# Varying a minibinder against the Obg domain of GTPase Obg

The target is the Obg domain of GTPase Obg from *Buchnera aphidicola* subsp. *Baizongia pistaciae*.

Target sequence: MKFLDKAIIHVIAGNGGHGRTSFRREKYIPKGGPDGGDGGNGGNVWLQTVTNLNTLIDFKFTKIFKAQDGQQGFNKKKTGKKGSDIVIQIPIGTKIIDHNTNEIIEDMIQDKQLVLVAKGGWHGLGNTRFKSSTNRIPIKHTKGTQGEFRILRLELILI

Starting binder sequence: SLFDKMVDLLKKEDLTDKQLTKLGNIMNRLAKKSWKHEDKPGYTEEDVAKKFKKEIKKVKKED

Predicted complex (target, then binder):
């Protein structure tokens, strides 16, 4: 069986979903008030230590991990669905390094240790949020932000 | 999404670690551009995916 003690992986958090611009549909009224909902946040990427792994060999075959994007907001003030997170399992004794900067992010020495390695993007705001006494039919919404992208170098240390 | 499309393209290739690192950084730059210019011609998800396909070919050819 082959042992691997170093690996390079891509971790990509989900983008935040955009807010929506929409208006209630009312019988005999051309334009109702705003009803656009917010987007959902993007999913995060986590690394977690487990006891049943002692090599990085799985990362020879799977090198790119992307969490789910948050969904855009809906009409009727409905918030877009949050994107699902990804949890990547690694052995105890793994050092996590940002490959582009060579900065050590974390040395994972405890069982079930959980570390955030890529933060999901923030949701955008629906037009409902911009209603005011001076703007009763707002057309504005905001965009979500991009999720983080990182290239990680994993180094299994000890023994 | 655009990242999903570009990730799928990378997963189809048998790449060295150096090639994968280079293409990952290219992918991130293209995604940031597309996010900035999403309403403009030339920056649709399809346009950027086509450009990324060309970048994959270039990176593989250099090695």
């Amino acid at each position: 069986m082959k042992f691997l003690d170093k690996a390079i992986i891509h971790v990509i958090a989900g983008n935040g979903g955009h807010g929506r611009t929409s208006f209630r549909r009312e019988k005999y009224i051309p334009k109702g008030g705003p009803d656009g909902g917010d987007g959902g946040n993007g999913g995060n990427v986590w690394l977690q230590t487990v006891t049943n792994l002692n090599t990085l060999i799985d990362f020879k075959f799977t090198k790119i991990f992307k969490a789910q994007d948050g969904q855009q907001g809906f009409n009727k003030k409905k918030t877009g669905k949050k994107g699902s997170d990804i949890v990547i399992q690694i052995p105890i004794g793994t050092k996590i390094i940002d490959h582009n900067t060579n900065e050590i992010i974390e040395d994972m020495i405890q069982d079930k240790q959980l570390v955030l390695v890529a933060k999901g993007g923030w949701h955008g705001l629906g037009n409902t949020r911009f209603k005011s006494s001076t703007n009763r039919i707002p057309i504005k919404h905001t965009k979500g932000t991009q999720g983080e992208f990182r290239i990680l170098r994993l180094e299994l240390i000890l023994i | 999404s655009l990242f999903d499309k570009m990730v799928d393209l990378l997963k189809k290739e048998d790449l060295t670690d150096k090639q994968l690192t280079k293409l990952g950084n290219i992918m991130n730059r293209l995604a940031k551009k597309s996010w900035k210019h999403e309403d403009k011609p030339g920056y649709t998800e399809e346009d950027v995916a086509k450009k990324f396909k060309k970048e994959i070919k270039k990176v593989k050819k250099e090695d």

All structures and outcomes here are computed rather than measured, with each design judged by its predicted interface.

## 1. Gly24Val

Gly24, in the binder's second helix, only grazes the target's His10 and Phe149. Replacing it with valine is predicted to be severely damaging, so the starting design remains the baseline, the best design so far.

The variant cannot be placed on the target with confidence. Glycine has no side chain and lets a helix lie very close to another surface, so the likely problem is that branched valine does not fit.

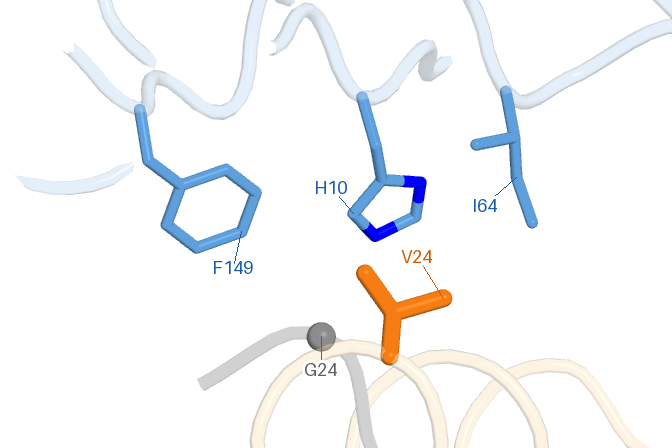
Gly24Val, with the old residue in gray, the new side chain in orange, and target residues His10, Ile64 and Phe149 in blue. Only one of the repeated predictions is pictured each time, with dashes for its possible hydrogen bonds; the text goes by what most predictions agree on, which may be fewer bonds.

## 2. Ala31Asp

Further along the same helix, binder Ala31 makes a backbone hydrogen bond with target Gln146. With aspartate here, the variant is a much poorer predicted binder, and the mutation is dropped.

Asp31 still hydrogen-bonds to Gln146, so the contacts alone do not explain the loss. One possibility is that stripping water from a charged group at this spot costs more than the hydrogen bond repays.

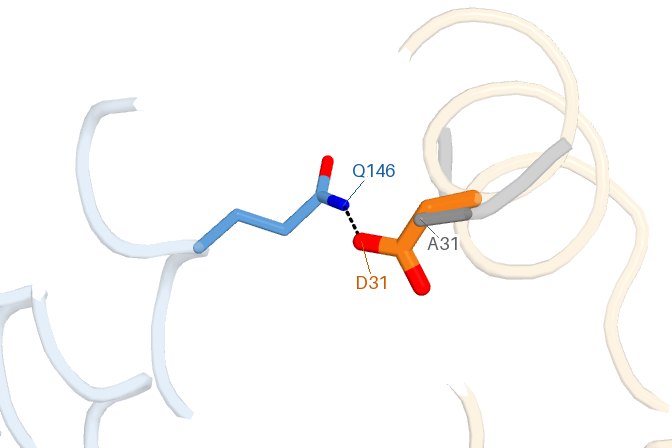
Ala31Asp beside target residue Gln146.

## 3. Met27Trp

Met27 of the binder's second helix rests against target Phe149, and this variant puts tryptophan in its place. The change is predicted to be highly damaging, and the baseline keeps methionine.

No reliable binding arrangement emerges. An aromatic side chain can be a good partner for phenylalanine, but tryptophan's rigid, fused rings may be too bulky for the space that flexible methionine occupies.

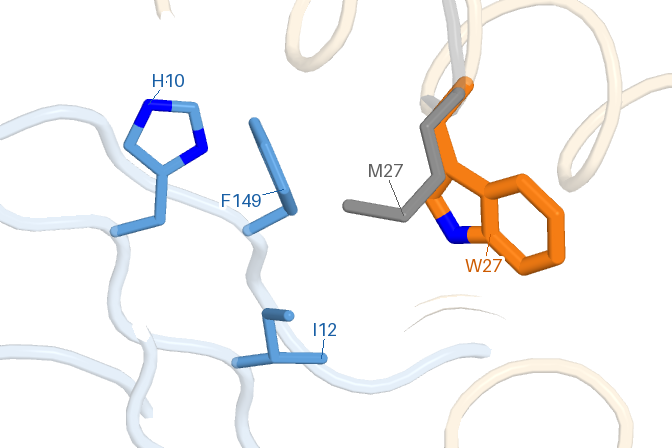
Met27Trp with target residues His10, Ile12 and Phe149.

## 4. Leu20Glu

Binder Leu20, also in the second helix, nestles against target His10, Lys63 and Ile64 and makes a backbone hydrogen bond with His10. Mutating it to glutamate gives a far poorer predicted binder, which is set aside.

The modelled complex is too uncertain to yield contacts. Although glutamate could in principle pair with the target's Lys63, the site probably depends on nonpolar packing that a carboxylate cannot supply.

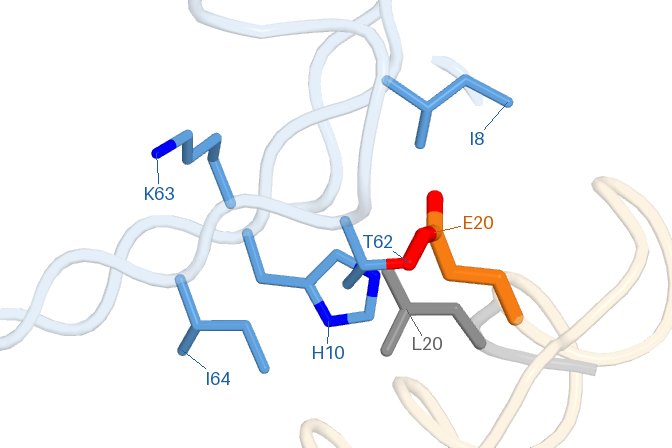
Leu20Glu among target residues Ile8, His10, Thr62, Lys63 and Ile64.

## 5. Trp35Arg

The binder's Trp35 lies across target loop residues Asn15, His18, Gly144, Thr145 and Gln146, with a backbone hydrogen bond to target Lys143. Arginine in its place is predicted to be tolerated, with no clear gain, so the baseline retains tryptophan.

Arg35 hydrogen-bonds to the backbone of Gly144 and leans on Gln146. That target glutamine also gains packing from binder Phe3 and a hydrogen bond from binder Asn28, while losing its bond to binder Ala31. The new interactions plausibly offset the loss of tryptophan's broad contact.

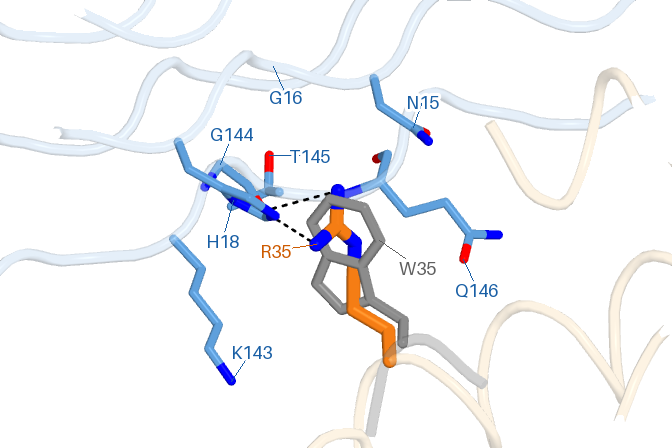
Trp35Arg with target residues Asn15, His18 and Lys143 through Gln146.

## 6. Asp17Glu

Asp17, early in the binder's second helix, forms a salt bridge with target Lys63. Glutamate keeps the charge and lengthens the side chain by one carbon. The variant is about as good a predicted binder as the baseline, which stays as it is.

Glu17 gives up the salt bridge and touches target Ile8 instead. This suggests that the charge pair is dispensable, or that the new packing makes up for it.

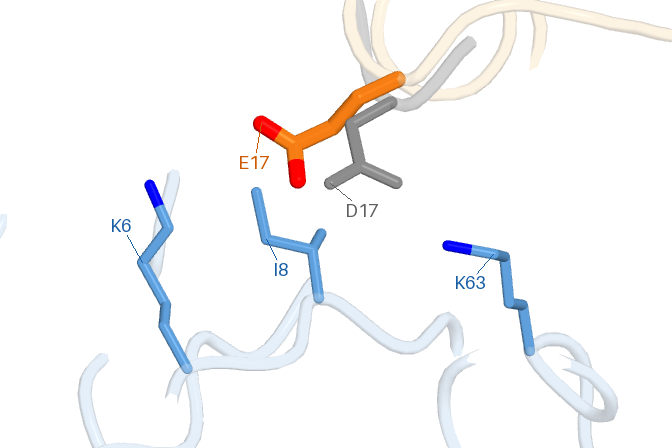
Asp17Glu near target residues Lys6, Ile8 and Lys63.

## 7. Met27Gln

This variant exchanges binder Met27, the neighbor of target Phe149, for glutamine. The mutation is predicted to be very damaging and is not kept.

The binder's position on the target becomes uncertain. Glutamine is close to methionine in length but ends in a polar amide, so bulk is an unlikely cause. Together with the tryptophan result, this points to a site that needs both nonpolar character and a suitable shape.

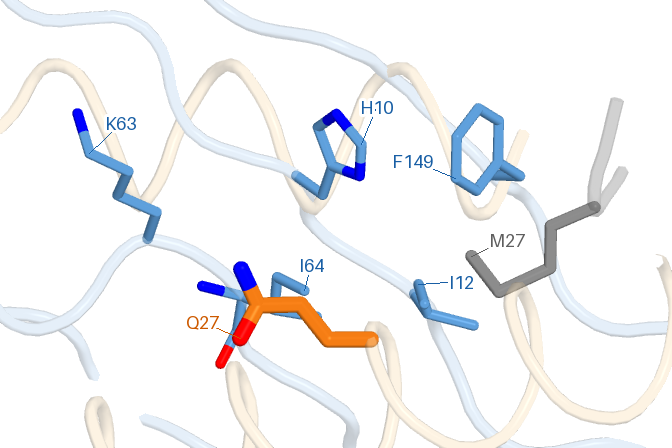
Met27Gln, laid onto the baseline's pose, with target residues His10, Ile12, Lys63, Ile64 and Phe149.

## 8. Asn25Lys

Binder Asn25 hydrogen-bonds to Asn100 in a target loop. Lysine at this position makes a much poorer predicted binder, so asparagine stays.

There is no trustworthy model of the complex to inspect. Asparagine's short amide can both donate and accept hydrogen bonds, whereas lysine is longer, charged and only a donor. It may simply be unable to meet the target's Asn100 in the same way.

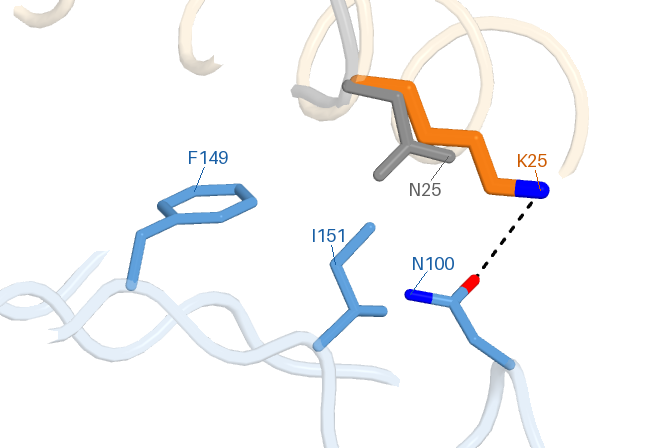
Asn25Lys with target residues Asn100, Phe149 and Ile151.

## 9. Leu20Ala

Here alanine replaces binder Leu20, shortening the side chain that contacts target His10, Lys63 and Ile64. The effect is predicted to be strongly damaging, and the baseline is unchanged.

Ala20 preserves the backbone hydrogen bond with His10 but loses the packing, and binder Ala31 loses its bond to target Gln146. Because alanine adds neither charge nor bulk, the result suggests that leucine's side chain itself helps seat the helix.

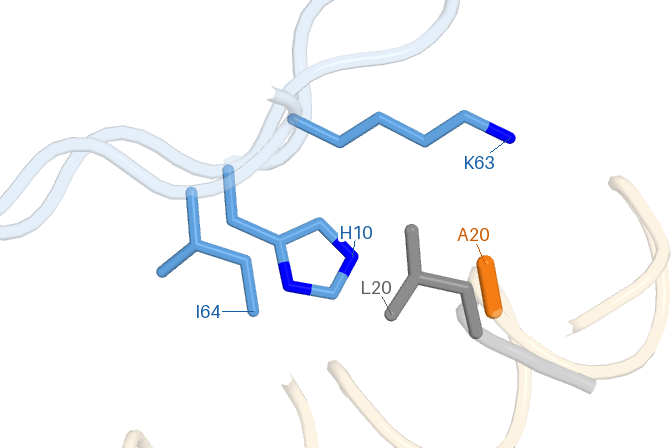
Leu20Ala facing target residues His10, Lys63 and Ile64.

## 10. Leu20Lys

Binder Leu20, set against target His10, Lys63 and Ile64, now becomes lysine, a long hydrocarbon chain with a positive tip. This variant is a far poorer predicted binder and is discarded.

It finds no convincing placement on the target. Repulsion from the target's Lys63 may contribute, but glutamate and alanine also fare badly here. The simplest shared explanation is the loss of leucine's branched, nonpolar surface.

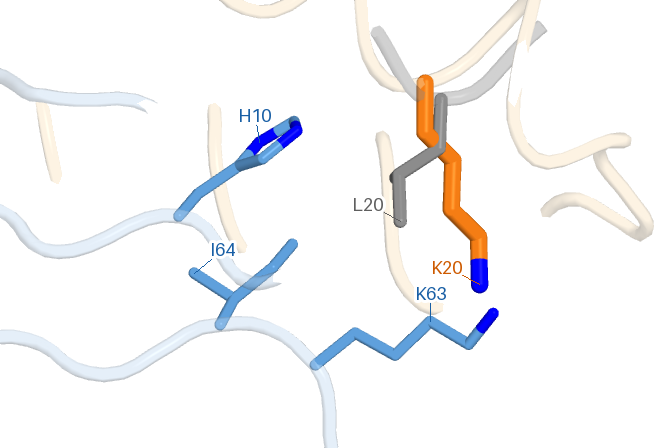
Leu20Lys with target residues His10, Lys63 and Ile64.

## 11. Gly24Leu

Leucine replaces binder Gly24, which lies just within reach of target His10 and Phe149. The mutation is predicted to be severely damaging, and glycine is retained.

As with valine, the binding geometry is left in doubt. Leucine suits helices well, so poor helix formation is an unlikely common cause, and crowding fits both results better. A residue that makes little contact can still matter because it is small.

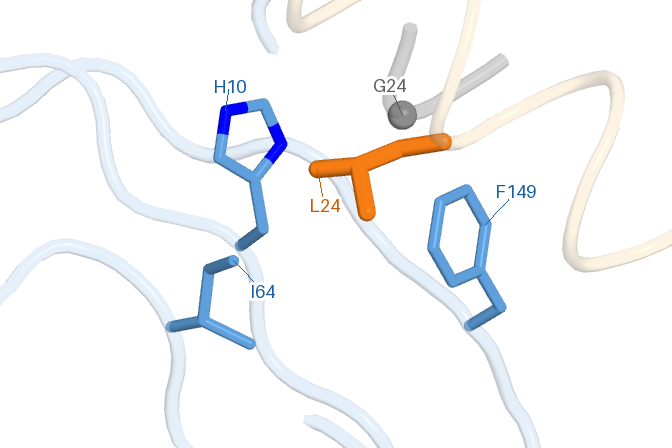
Gly24Leu beside target residues His10, Ile64 and Phe149.

## 12. Thr21Trp

Thr21, in the binder's second helix, touches target His99. Changing it to tryptophan is predicted to be advantageous, and this variant becomes the baseline.

Trp21 keeps the His99 contact, extends to Ile151 on a target strand and hydrogen-bonds to target Asn100. Tryptophan offers a broad ring surface along with an NH donor. The gain probably reflects a site with room for the rings and with both polar and nonpolar partners.

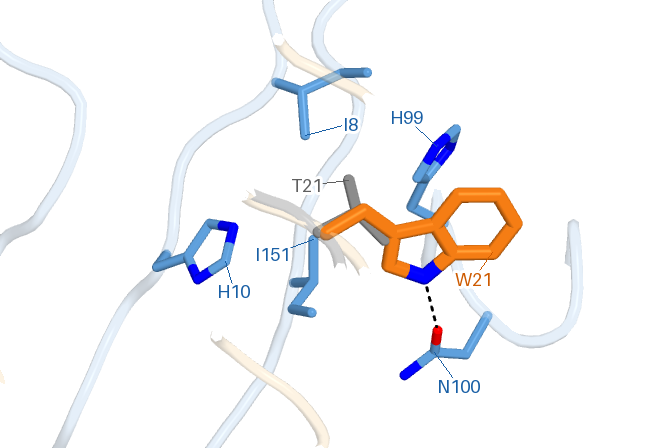
Thr21Trp among target residues Ile8, His10, His99, Asn100 and Ile151.

## 13. Lys32Thr

In the baseline that now carries Trp21, binder Lys32 only brushes target Gln146. Substituting threonine yields a much poorer predicted binder, so the mutation is not carried forward.

Thr32 gains a hydrogen bond to Gln146, but binder Ala31 loses its backbone bond to that residue, and binder Trp35 no longer packs against target Lys143. These losses hint that removing lysine disturbs the fit along this target loop, despite the added bond.

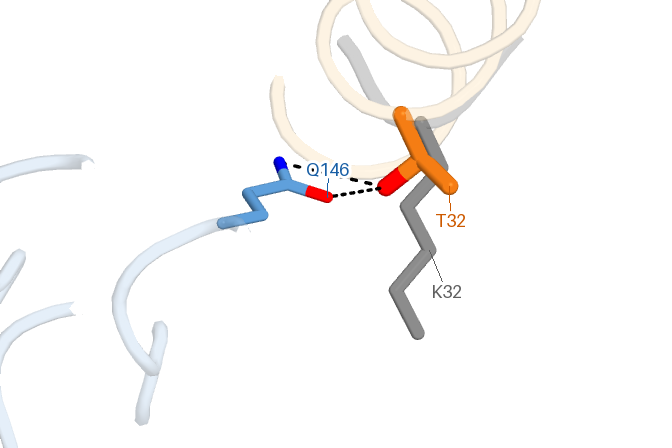
Lys32Thr next to target residue Gln146.

## 14. Lys32Phe

This variant trades binder Lys32, with its glancing contact to target Gln146, for phenylalanine. The exchange is predicted to be highly damaging, and the baseline stands.

The complex cannot be modelled with confidence. A rigid, hydrophobic ring may be a poor substitute for a flexible, charged chain at what appears to be a polar edge of the interface.

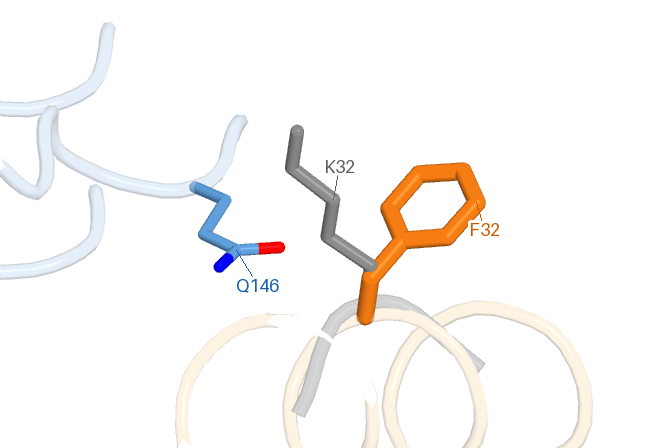
Lys32Phe with target residue Gln146.

## 15. Lys32Arg

Arginine preserves the positive charge of binder Lys32, at the fringe of target Gln146. The variant is a far poorer predicted binder, and lysine remains.

Arg32 makes the same faint contact, so the contacts do not explain the result. With threonine, phenylalanine and arginine all disfavored, the preference seems to be for lysine in particular, and positive charge alone is not enough.

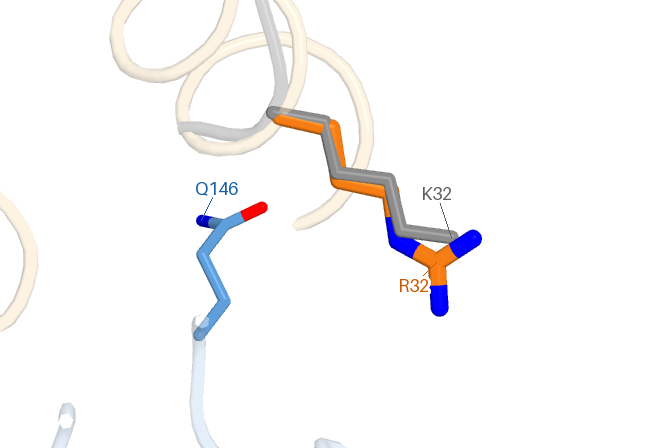
Lys32Arg near target residue Gln146.

## 16. Phe3Arg

In the binder's first helix, Phe3 sits against target Ile12, Lys66 and Phe149. Replacing it with arginine gives a better predicted binder, and Arg3 joins Trp21 in the baseline.

Arg3 still touches Ile12. It gives up the other packing and forms hydrogen bonds to target Asn15 and the backbone of target Gly147. Its long chain apparently carries a polar tip to loop groups with which phenylalanine cannot hydrogen-bond, and this seems to outweigh the lost aromatic contact.

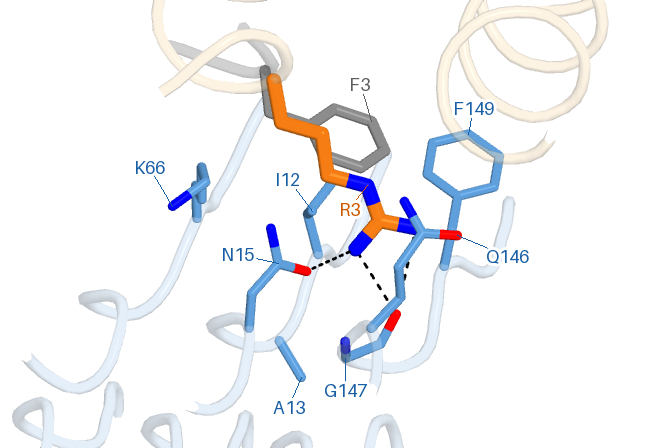
Phe3Arg with target residues Ile12, Asn15, Lys66, Gly147 and Phe149.

## 17. Met27Phe

Phenylalanine now takes the place of binder Met27, which contacts target Phe149. The mutation is predicted to be advantageous and is added to the baseline.

Phe27 presses against both Phe149 and Ile12 of the target. Nearby, binder Val7 gains contact with target Lys66, while binder Arg3 loses target Ile12 and binder Leu20 loses target Ile64. A single nonpolar ring probably fills this space well, without the polarity of glutamine or the extra bulk of tryptophan.

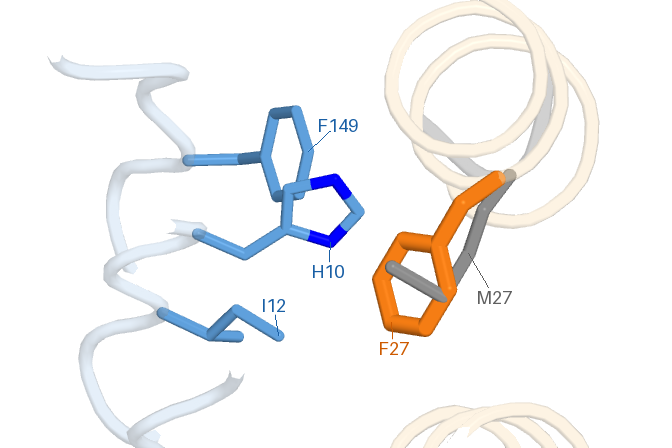
Met27Phe beside target residues His10, Ile12 and Phe149.

## The final design

The best design overall combines Thr21Trp, Phe3Arg and Met27Phe. It is a far better predicted binder than the starting design, and its interface is modelled with confidence.

Final binder sequence: SLRDKMVDLLKKEDLTDKQLWKLGNIFNRLAKKSWKHEDKPGYTEEDVAKKFKKEIKKVKKED

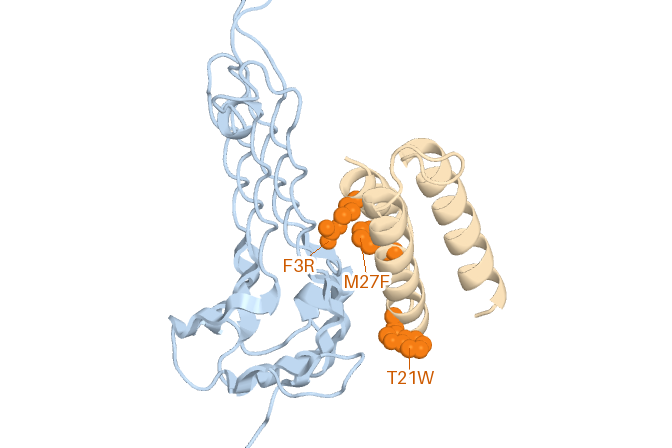
The whole final complex, with the target in pale blue, the binder in pale orange, and the mutated side chains Arg3, Trp21 and Phe27 as orange spheres.

## What this target wants from a binder

The predictions favor a helix that lays well-fitted nonpolar side chains on the target's strands. Binder position 20 suits leucine, against target Ile8, His10 and Lys63. Position 27 suits phenylalanine, against target Ile12 and Phe149, and position 21 has room for tryptophan, reaching target His99, Asn100 and Ile151. Between them, the binder's Gly24 probably allows a close approach, and its Asn25 supplies an amide partner for target Asn100.

At the target's loops, the predictions favor long side chains able to form hydrogen bonds. Arginine at binder position 3 reaches target Asn15 and Gly147, and either tryptophan or arginine serves at position 35, near target Gly144 and Gln146. Binder Ala31 and Lys32 are preferred over the replacements tried, while position 17, at the other end of the helix, accepts either aspartate or glutamate.

The changes to avoid in the binder, according to the predictions, are added bulk at position 24, a charged or shortened side chain at 20, a polar or oversized one at 27, lysine at 25 and aspartate at 31. Light contact is no sign that a position is free to change: binder Gly24 and Lys32 hardly meet the target, yet every substitution tried at either is predicted to be very damaging.